The target is the nitrogen regulatory IIA component of a phosphotransferase system from Treponema, or possibly one domain of it. Its binding site combines a largely hydrophobic patch, formed by a helix and nearby loops and strands, with charged residues around the rim.

Target sequence: MMFSSLLKPENIILELESSEKDVLFAEMVENIVTTHPSVNRSEALAALTERENKMNTCIKSGIAVPHASCASVTYPVVSIGISRGGIDYEVEGGAAPDSKESLVHLVIMILFEQGNTERHLHILAECAHILQTPAFYQTALTAGSASEIIEKLRRIEEV

The starting design, a 65-residue minibinder: QEEEEEEEERRKARRALAKLKRKARSEGLSDEDILHIVFRFMIKYPGFSRDEIFRMYEEIERARR

Predicted starting complex, target first:
Amino acid sequence: MMFSSLLKPENIILELESSEKDVLFAEMVENIVTTHPSVNRSEALAALTERENKMNTCIKSGIAVPHASCASVTYPVVSIGISRGGIDYEVEGGAAPDSKESLVHLVIMILFEQGNTERHLHILAECAHILQTPAFYQTALTAGSASEIIEKLRRIEEV
Amino acid sequence: QEEEEEEEERRKARRALAKLKRKARSEGLSDEDILHIVFRFMIKYPGFSRDEIFRMYEEIERARR
Repeated sequence: MMFSSLLKPENIILELESSEKDVLFAEMVENIVTTHPSVNRSEALAALTERENKMNTCIKSGIAVPHASCASVTYPVVSIGISRGGIDYEVEGGAAPDSKESLVHLVIMILFEQGNTERHLHILAECAHILQTPAFYQTALTAGSASEIIEKLRRIEEV
Repeated sequence: QEEEEEEEERRKARRALAKLKRKARSEGLSDEDILHIVFRFMIKYPGFSRDEIFRMYEEIERARR
């Protein structure tokens, strides 16, 4: 139910090393595997890539939410990554190199278990609510700790 | 003026929903495709309640059949 309950502090990457989308997916999946070792890396990367190629997951300026269902995922898991320098997300319609519209600074990755569409929709609706809260983006980009991000999420969820 | 802007936004959203239903039917979108489309819809059109969003998902899913 609560979005923040799907996110461990260890799965918040305050400064992503990646600057390109495929490297980003690998970086964040590796992070998820460290806390959820039953998640199959290859399966997760393939599912995320397939979803991304069908419909780009940059859903708002500066923000991407790569997500996919995987058989090795038993319960939804979230990772959040921040890149102050930006990640080239190859956004359709604005895919020119160095375009401001193609740079992503906040990434929320969600891996879902298969088959529970109602739960997935609930989680995505919570994610949308969080992302529609203007202060969250600014908090994430300036956060000095994972705790700051988690605390902000919990405050948004209480409203 | 704010009521007119909100009403126009909901009209745009309903036209967008109609397009999504047609797309789901003609292209045979998967459950995950529909989830993604509804997610983008939620971000673009924030004035819809959770119940409305769930009903929209069901409408798109049903229209696919």

All structures and binding effects described here were computed, not measured. Each design was made from the template, meaning the best design up to that point, and compared with it.

The first edit was phenylalanine 39 to leucine, and the predicted call was no difference. On the binder's second helix, Phe39 lay against the target's Ile59, Val65, Leu124, Cys127 and Ala128. The smaller leucine lost Leu124 and Cys127, but the binder's Leu35 picked up Leu124, perhaps compensating.

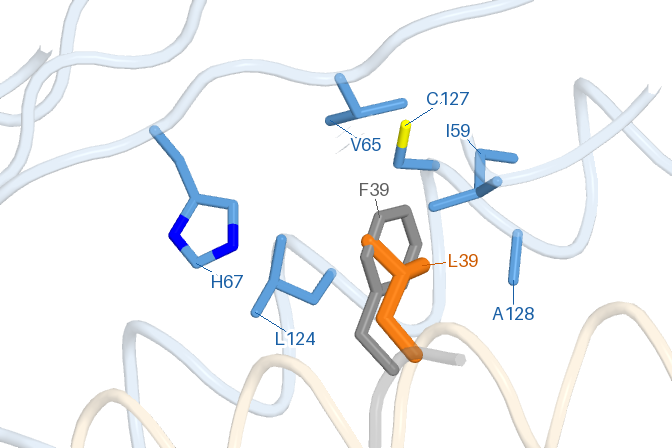
Phenylalanine 39 to leucine near the target's Ile59, Val65, Leu124 and Cys127, with the old side chain gray, the new one orange and target residues blue. Each close-up shows one of several predicted models, with close polar atoms joined by dashes; the description keeps to bonds found in a majority of the models.

Consider aspartate 31 to serine, valine 38 to leucine, arginine 40 to methionine and phenylalanine 54 to aspartate. Together they neither raised nor lowered predicted affinity. Met40 gave up arginine's hydrogen bonds to the target backbone at Asn56 and Cys58, and Asp54 lost the ring's packing on the target's Leu121 and His122. The binder's Ile53 gained contact with Leu121, though that hardly explains why the losses cost so little.

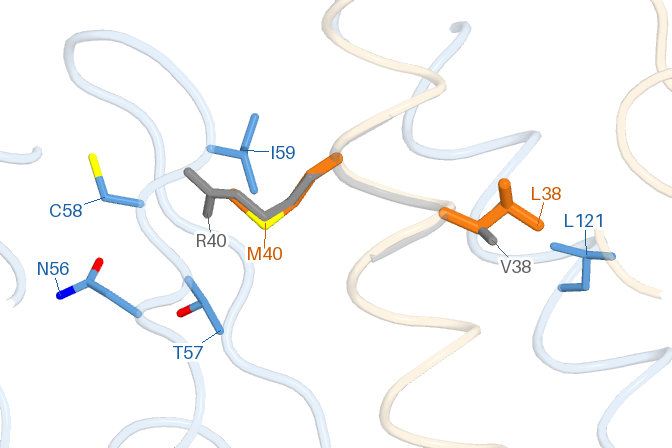
Arginine 40 to methionine and valine 38 to leucine, with the target's Asn56, Cys58, Ile59 and Leu121.

Arginine 22 to alanine gave a binder expected to hold as tightly as the template. Neither side chain, on the first helix, made lasting contact with the target.

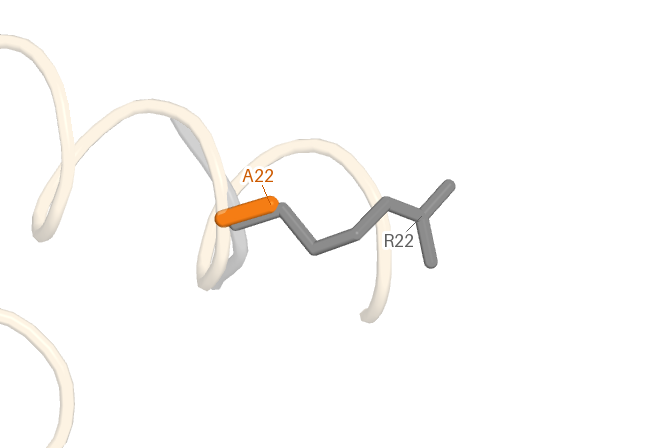
Arginine 22 to alanine, with no target residue close enough to draw.

For aspartate 31 to threonine, isoleucine 43 to tyrosine, proline 46 to leucine and isoleucine 53 to valine, the predicted call was far worse. The binder could not be placed reliably, so its new contacts were unknown. Ile43 had nestled among the target's Ile59, Lys60, Ala128 and Leu131, and Pro46, in a loop, had rested on the target's Gln132. A bulky tyrosine or a loosened loop might have spoiled the fit.

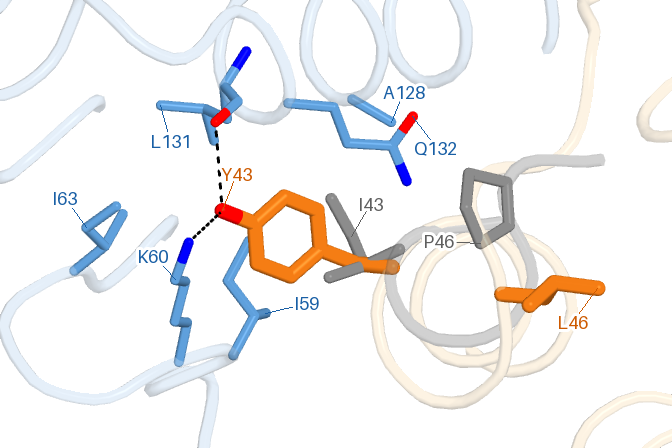
Isoleucine 43 to tyrosine and proline 46 to leucine, with the target's Ile59, Lys60, Leu131 and Gln132.

Take isoleucine 37 to histidine. It raised predicted affinity, and this design became the template. Both side chains leaned on the target's Met55, while the binder's Arg50 added packing against its salt-bridge partner, the target's Glu126. A more polar ring may suit this spot near the charged rim, but the contacts left the gain largely unexplained.

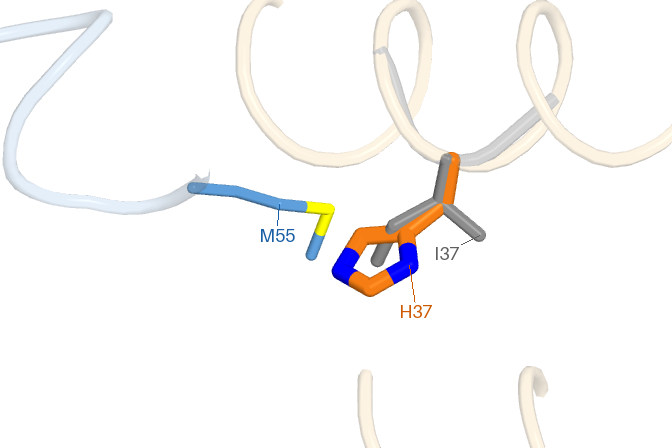
Isoleucine 37 to histidine beside the target's Met55.

Glutamate 32 to glutamine, leucine 35 to tyrosine, phenylalanine 39 to leucine and phenylalanine 54 to valine produced a far looser binder in the prediction. Gln32 kept the hydrogen bond to the target's Ser69, and Tyr35 even added one to the target's His120. However, Leu39 lost the target's Ile59 and Cys127, Val54 only grazed Leu121 and His122, and the binder's Arg40 lost its bond to Cys58. Tyrosine may have wedged the helix out of position, though no edit could be singled out.

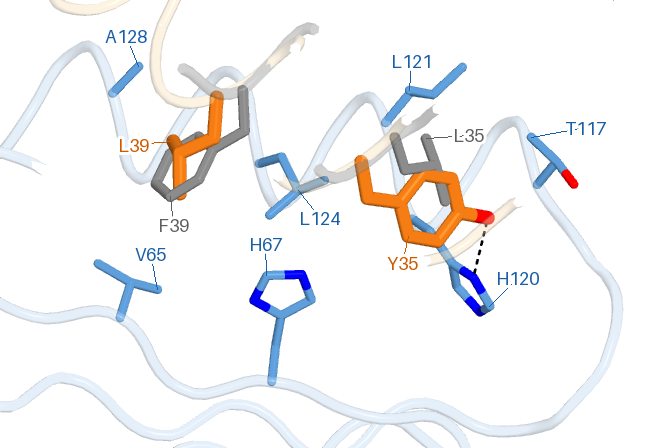
Leucine 35 to tyrosine and phenylalanine 39 to leucine, with the target's Val65, His120, Leu121 and Leu124.

With glutamate 61 to methionine, the computed call was no difference. This position on the third helix stayed clear of the target with either side chain.

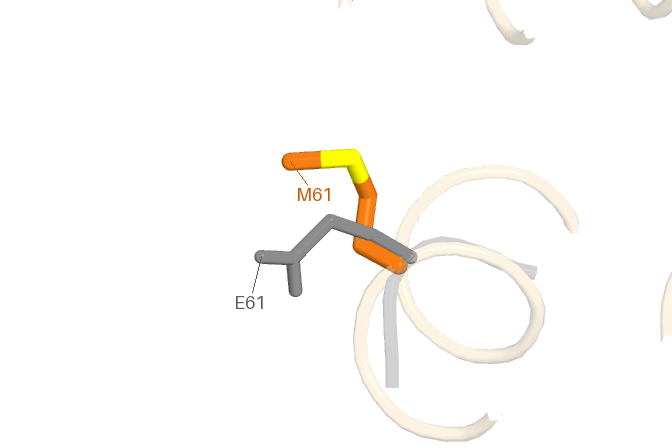
Glutamate 61 to methionine, with no target residue within drawing range.

Next, consider glutamate 58 to arginine. Predicted affinity stayed about level. Glutamate had made no stable contact, and arginine, despite its complementary charge, only brushed the target's Glu118.

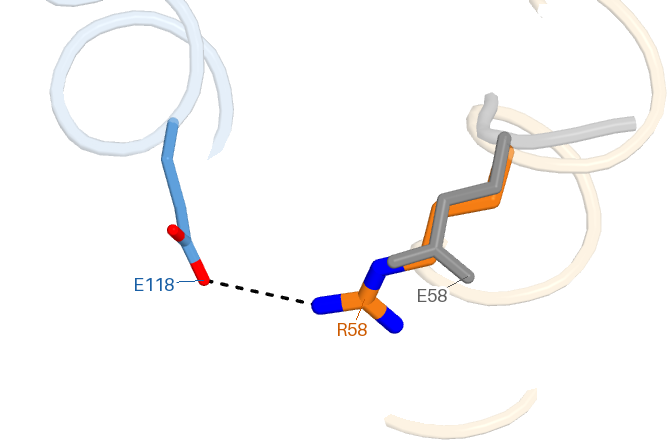
Glutamate 58 to arginine near the target's Glu118.

Glutamate 3 to proline was modelled to bind as tightly as the template. The position was off the interface, at the start of the first helix, where proline is usually easy to accommodate.

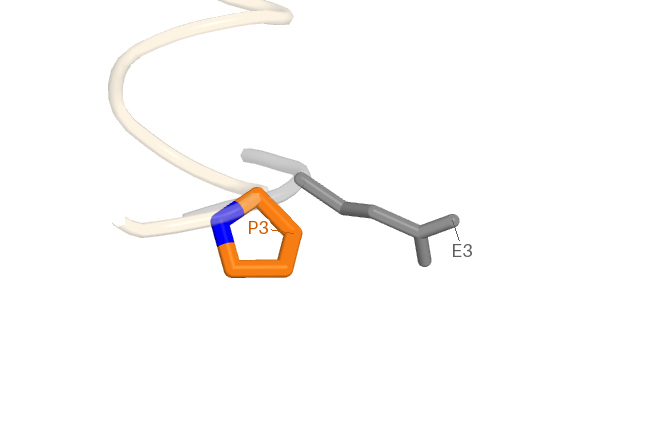
Glutamate 3 to proline, with no target residue near enough to show.

For isoleucine 34 to valine, phenylalanine 39 to leucine, arginine 50 to glutamate and glutamate 52 to valine, the predicted call was worse. Positions 34 and 52 had no lasting target contacts, and Leu39 kept only the target's Val65 and Ala128. Glu50 hydrogen-bonded to the target's His122, but it put a negative charge beside Glu126, where arginine had formed a salt bridge. That repulsion was a plausible cause.

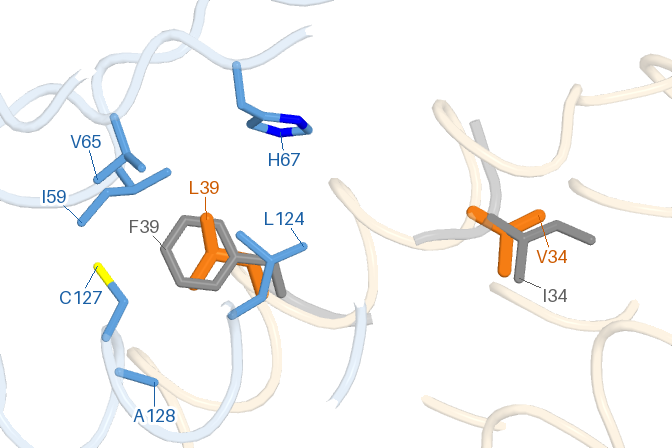
Phenylalanine 39 to leucine and isoleucine 34 to valine, with the target's Ile59, Val65, Cys127 and Ala128.

Now take phenylalanine 39 to leucine alone, on the His37 template. Predicted affinity was essentially unchanged. Leucine retained only the target's Val65, while the binder's Ile43 gained the target's Lys60. This suggested that the leucine alone did not account for the preceding drop.

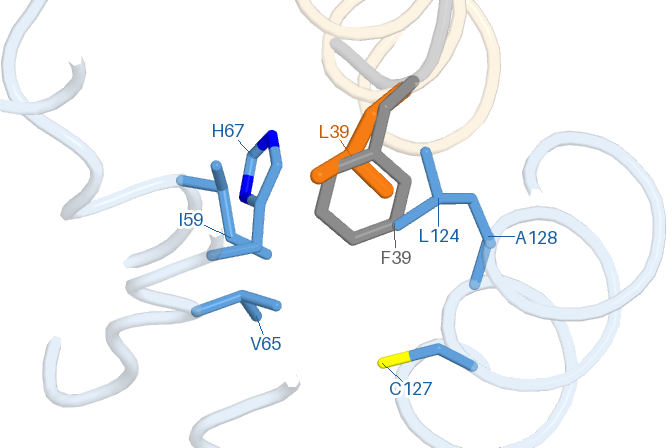
Phenylalanine 39 to leucine, with the target's Ile59, Val65, Leu124 and Cys127.

Glutamine 1 to methionine, valine 38 to leucine, tyrosine 57 to leucine and glutamate 58 to arginine gave a tighter predicted binder, which became the template. Met1 stayed off the interface. Leu38 settled onto the target's Leu121, which valine had only skimmed, and Leu57 kept tyrosine's contacts with the target's Thr117 and Leu121. Arg58 now formed a salt bridge with the target's Glu118, and the binder's Ile53 and Phe54 gained Leu121 and Glu118, respectively. Since Arg58 alone had made no difference, the edits may have cooperated to seat the third helix.

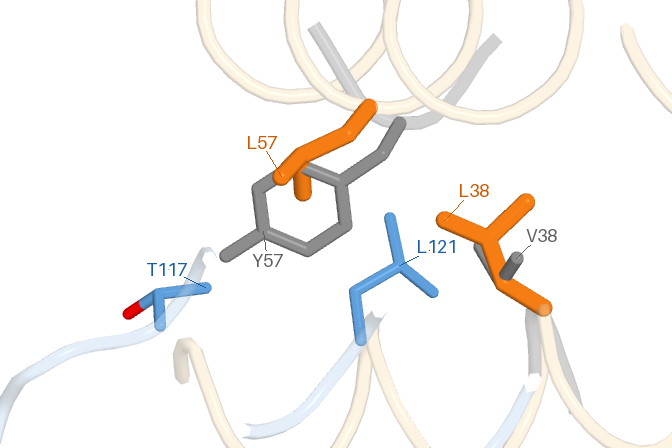
Tyrosine 57 to leucine and valine 38 to leucine, with the target's Thr117 and Leu121.

On this template, the predicted call for phenylalanine 39 to leucine was no difference. Leucine held the target's Ile59 and Val65 but lost Leu124, Cys127 and Ala128. The binder's Met42 took up Ala128, again hinting that neighbors could cover for a smaller side chain.

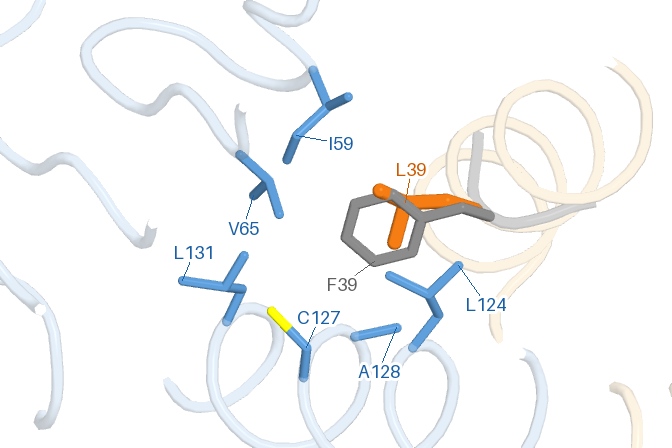
Phenylalanine 39 to leucine among the target's Ile59, Val65, Leu124 and Ala128.

Consider aspartate 31 to proline, lysine 44 to tyrosine, phenylalanine 54 to asparagine and leucine 57 to alanine. They lowered predicted affinity. Pro31 remained marginal, and Tyr44 found the target's Pro97. Asn54 and Ala57, however, scarcely reached the target's Leu121 and lost its neighbors Thr117, Glu118 and His122. Aspartate at 54 had been tolerated in an earlier combination, so stripping both hydrophobic side chains at once may have been the problem.

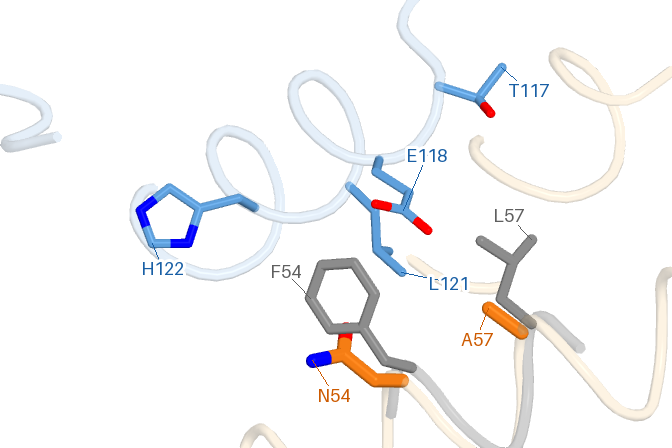
Phenylalanine 54 to asparagine and leucine 57 to alanine, with the target's Thr117, Glu118, Leu121 and His122.

Histidine 36 to arginine, arginine 40 to phenylalanine, phenylalanine 54 to isoleucine and leucine 57 to asparagine made a much looser binder in the model. His36 had packed against the target's Met55 and Thr57 and hydrogen-bonded to its His67. Arg36 instead brought positive charge close to the target's Arg51 and Lys54, and the binder's Asp33 lost its salt bridges to both. Phe40 could not replace arginine's backbone bonds, while Ile54 and Asn57 covered less of the target helix. The charge clash was a likely contributor.

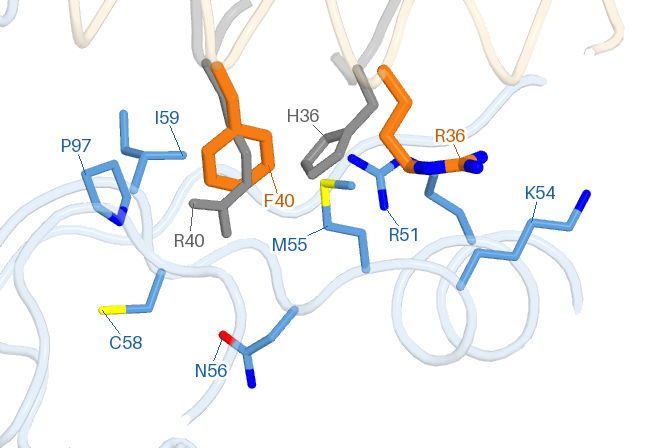
Histidine 36 to arginine and arginine 40 to phenylalanine, with the target's Arg51, Lys54, Met55 and Ile59.

For aspartate 33 to glutamate, leucine 35 to valine, phenylalanine 39 to valine and isoleucine 53 to arginine, the predicted call was far worse. Glu33 kept the charge but lost the salt bridges to the target's Arg51 and Lys54. Val35 lost the target's Thr117 and His120, Val39 lost Val65, Cys127 and Ala128, and the binder's His36 came away from His67. Arg53 traded the target's Leu121 for a salt bridge with Glu126, apparently too little to offset the thinner packing.

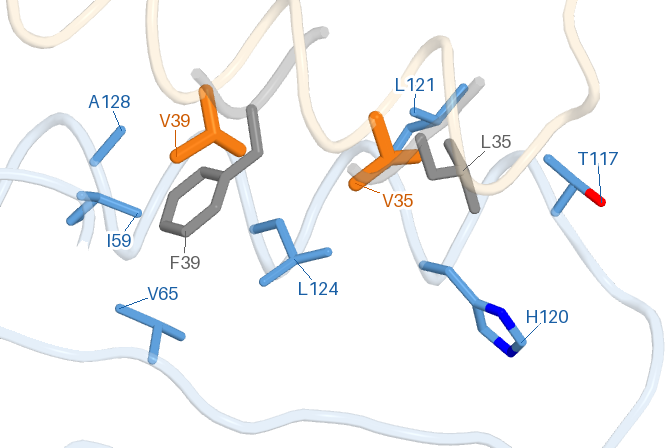
Phenylalanine 39 to valine and leucine 35 to valine, with the target's Ile59, Val65, Thr117 and His120.

The best design overall carried Met1, His37, Leu38, Leu57 and Arg58. It was predicted to bind better than the start, with a confidently modelled interface.

Final sequence: MEEEEEEEERRKARRALAKLKRKARSEGLSDEDILHHLFRFMIKYPGFSRDEIFRMLREIERARR

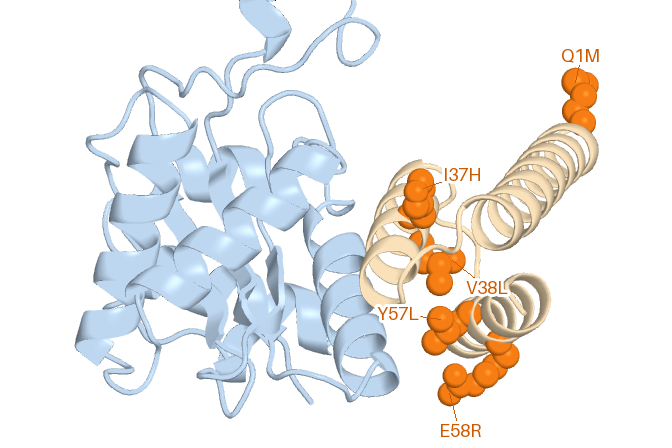
The final complex, with the target pale blue, the binder pale orange and side chains that differ from the start as orange spheres.

For this target, the predictions favor a hydrophobic center on the binder's second and third helices. Leu35, Leu38, Ile53, Phe54 and Leu57 surrounded the target's Leu121, while Phe39, Met42 and Ile43 covered the patch around its Ile59, Leu124 and Ala128. Position 39 accepted phenylalanine or leucine, and histidine was preferred to isoleucine at 37.

At the rim, they favor complementary polar groups: Asp33 facing the target's Arg51 and Lys54, His36 facing its His67, Arg50 facing its Glu126 and Arg58 facing its Glu118. The backbone bonds from the binder's Arg40 appeared dispensable in one combination, and single edits at binder positions 3, 22 and 61 made no difference.

The warnings are less certain, because each came from grouped edits. The predictions argue against positive charge at binder position 36, negative charge at 50, tyrosine at 35 or 43, and shrinking several central hydrophobic side chains at once.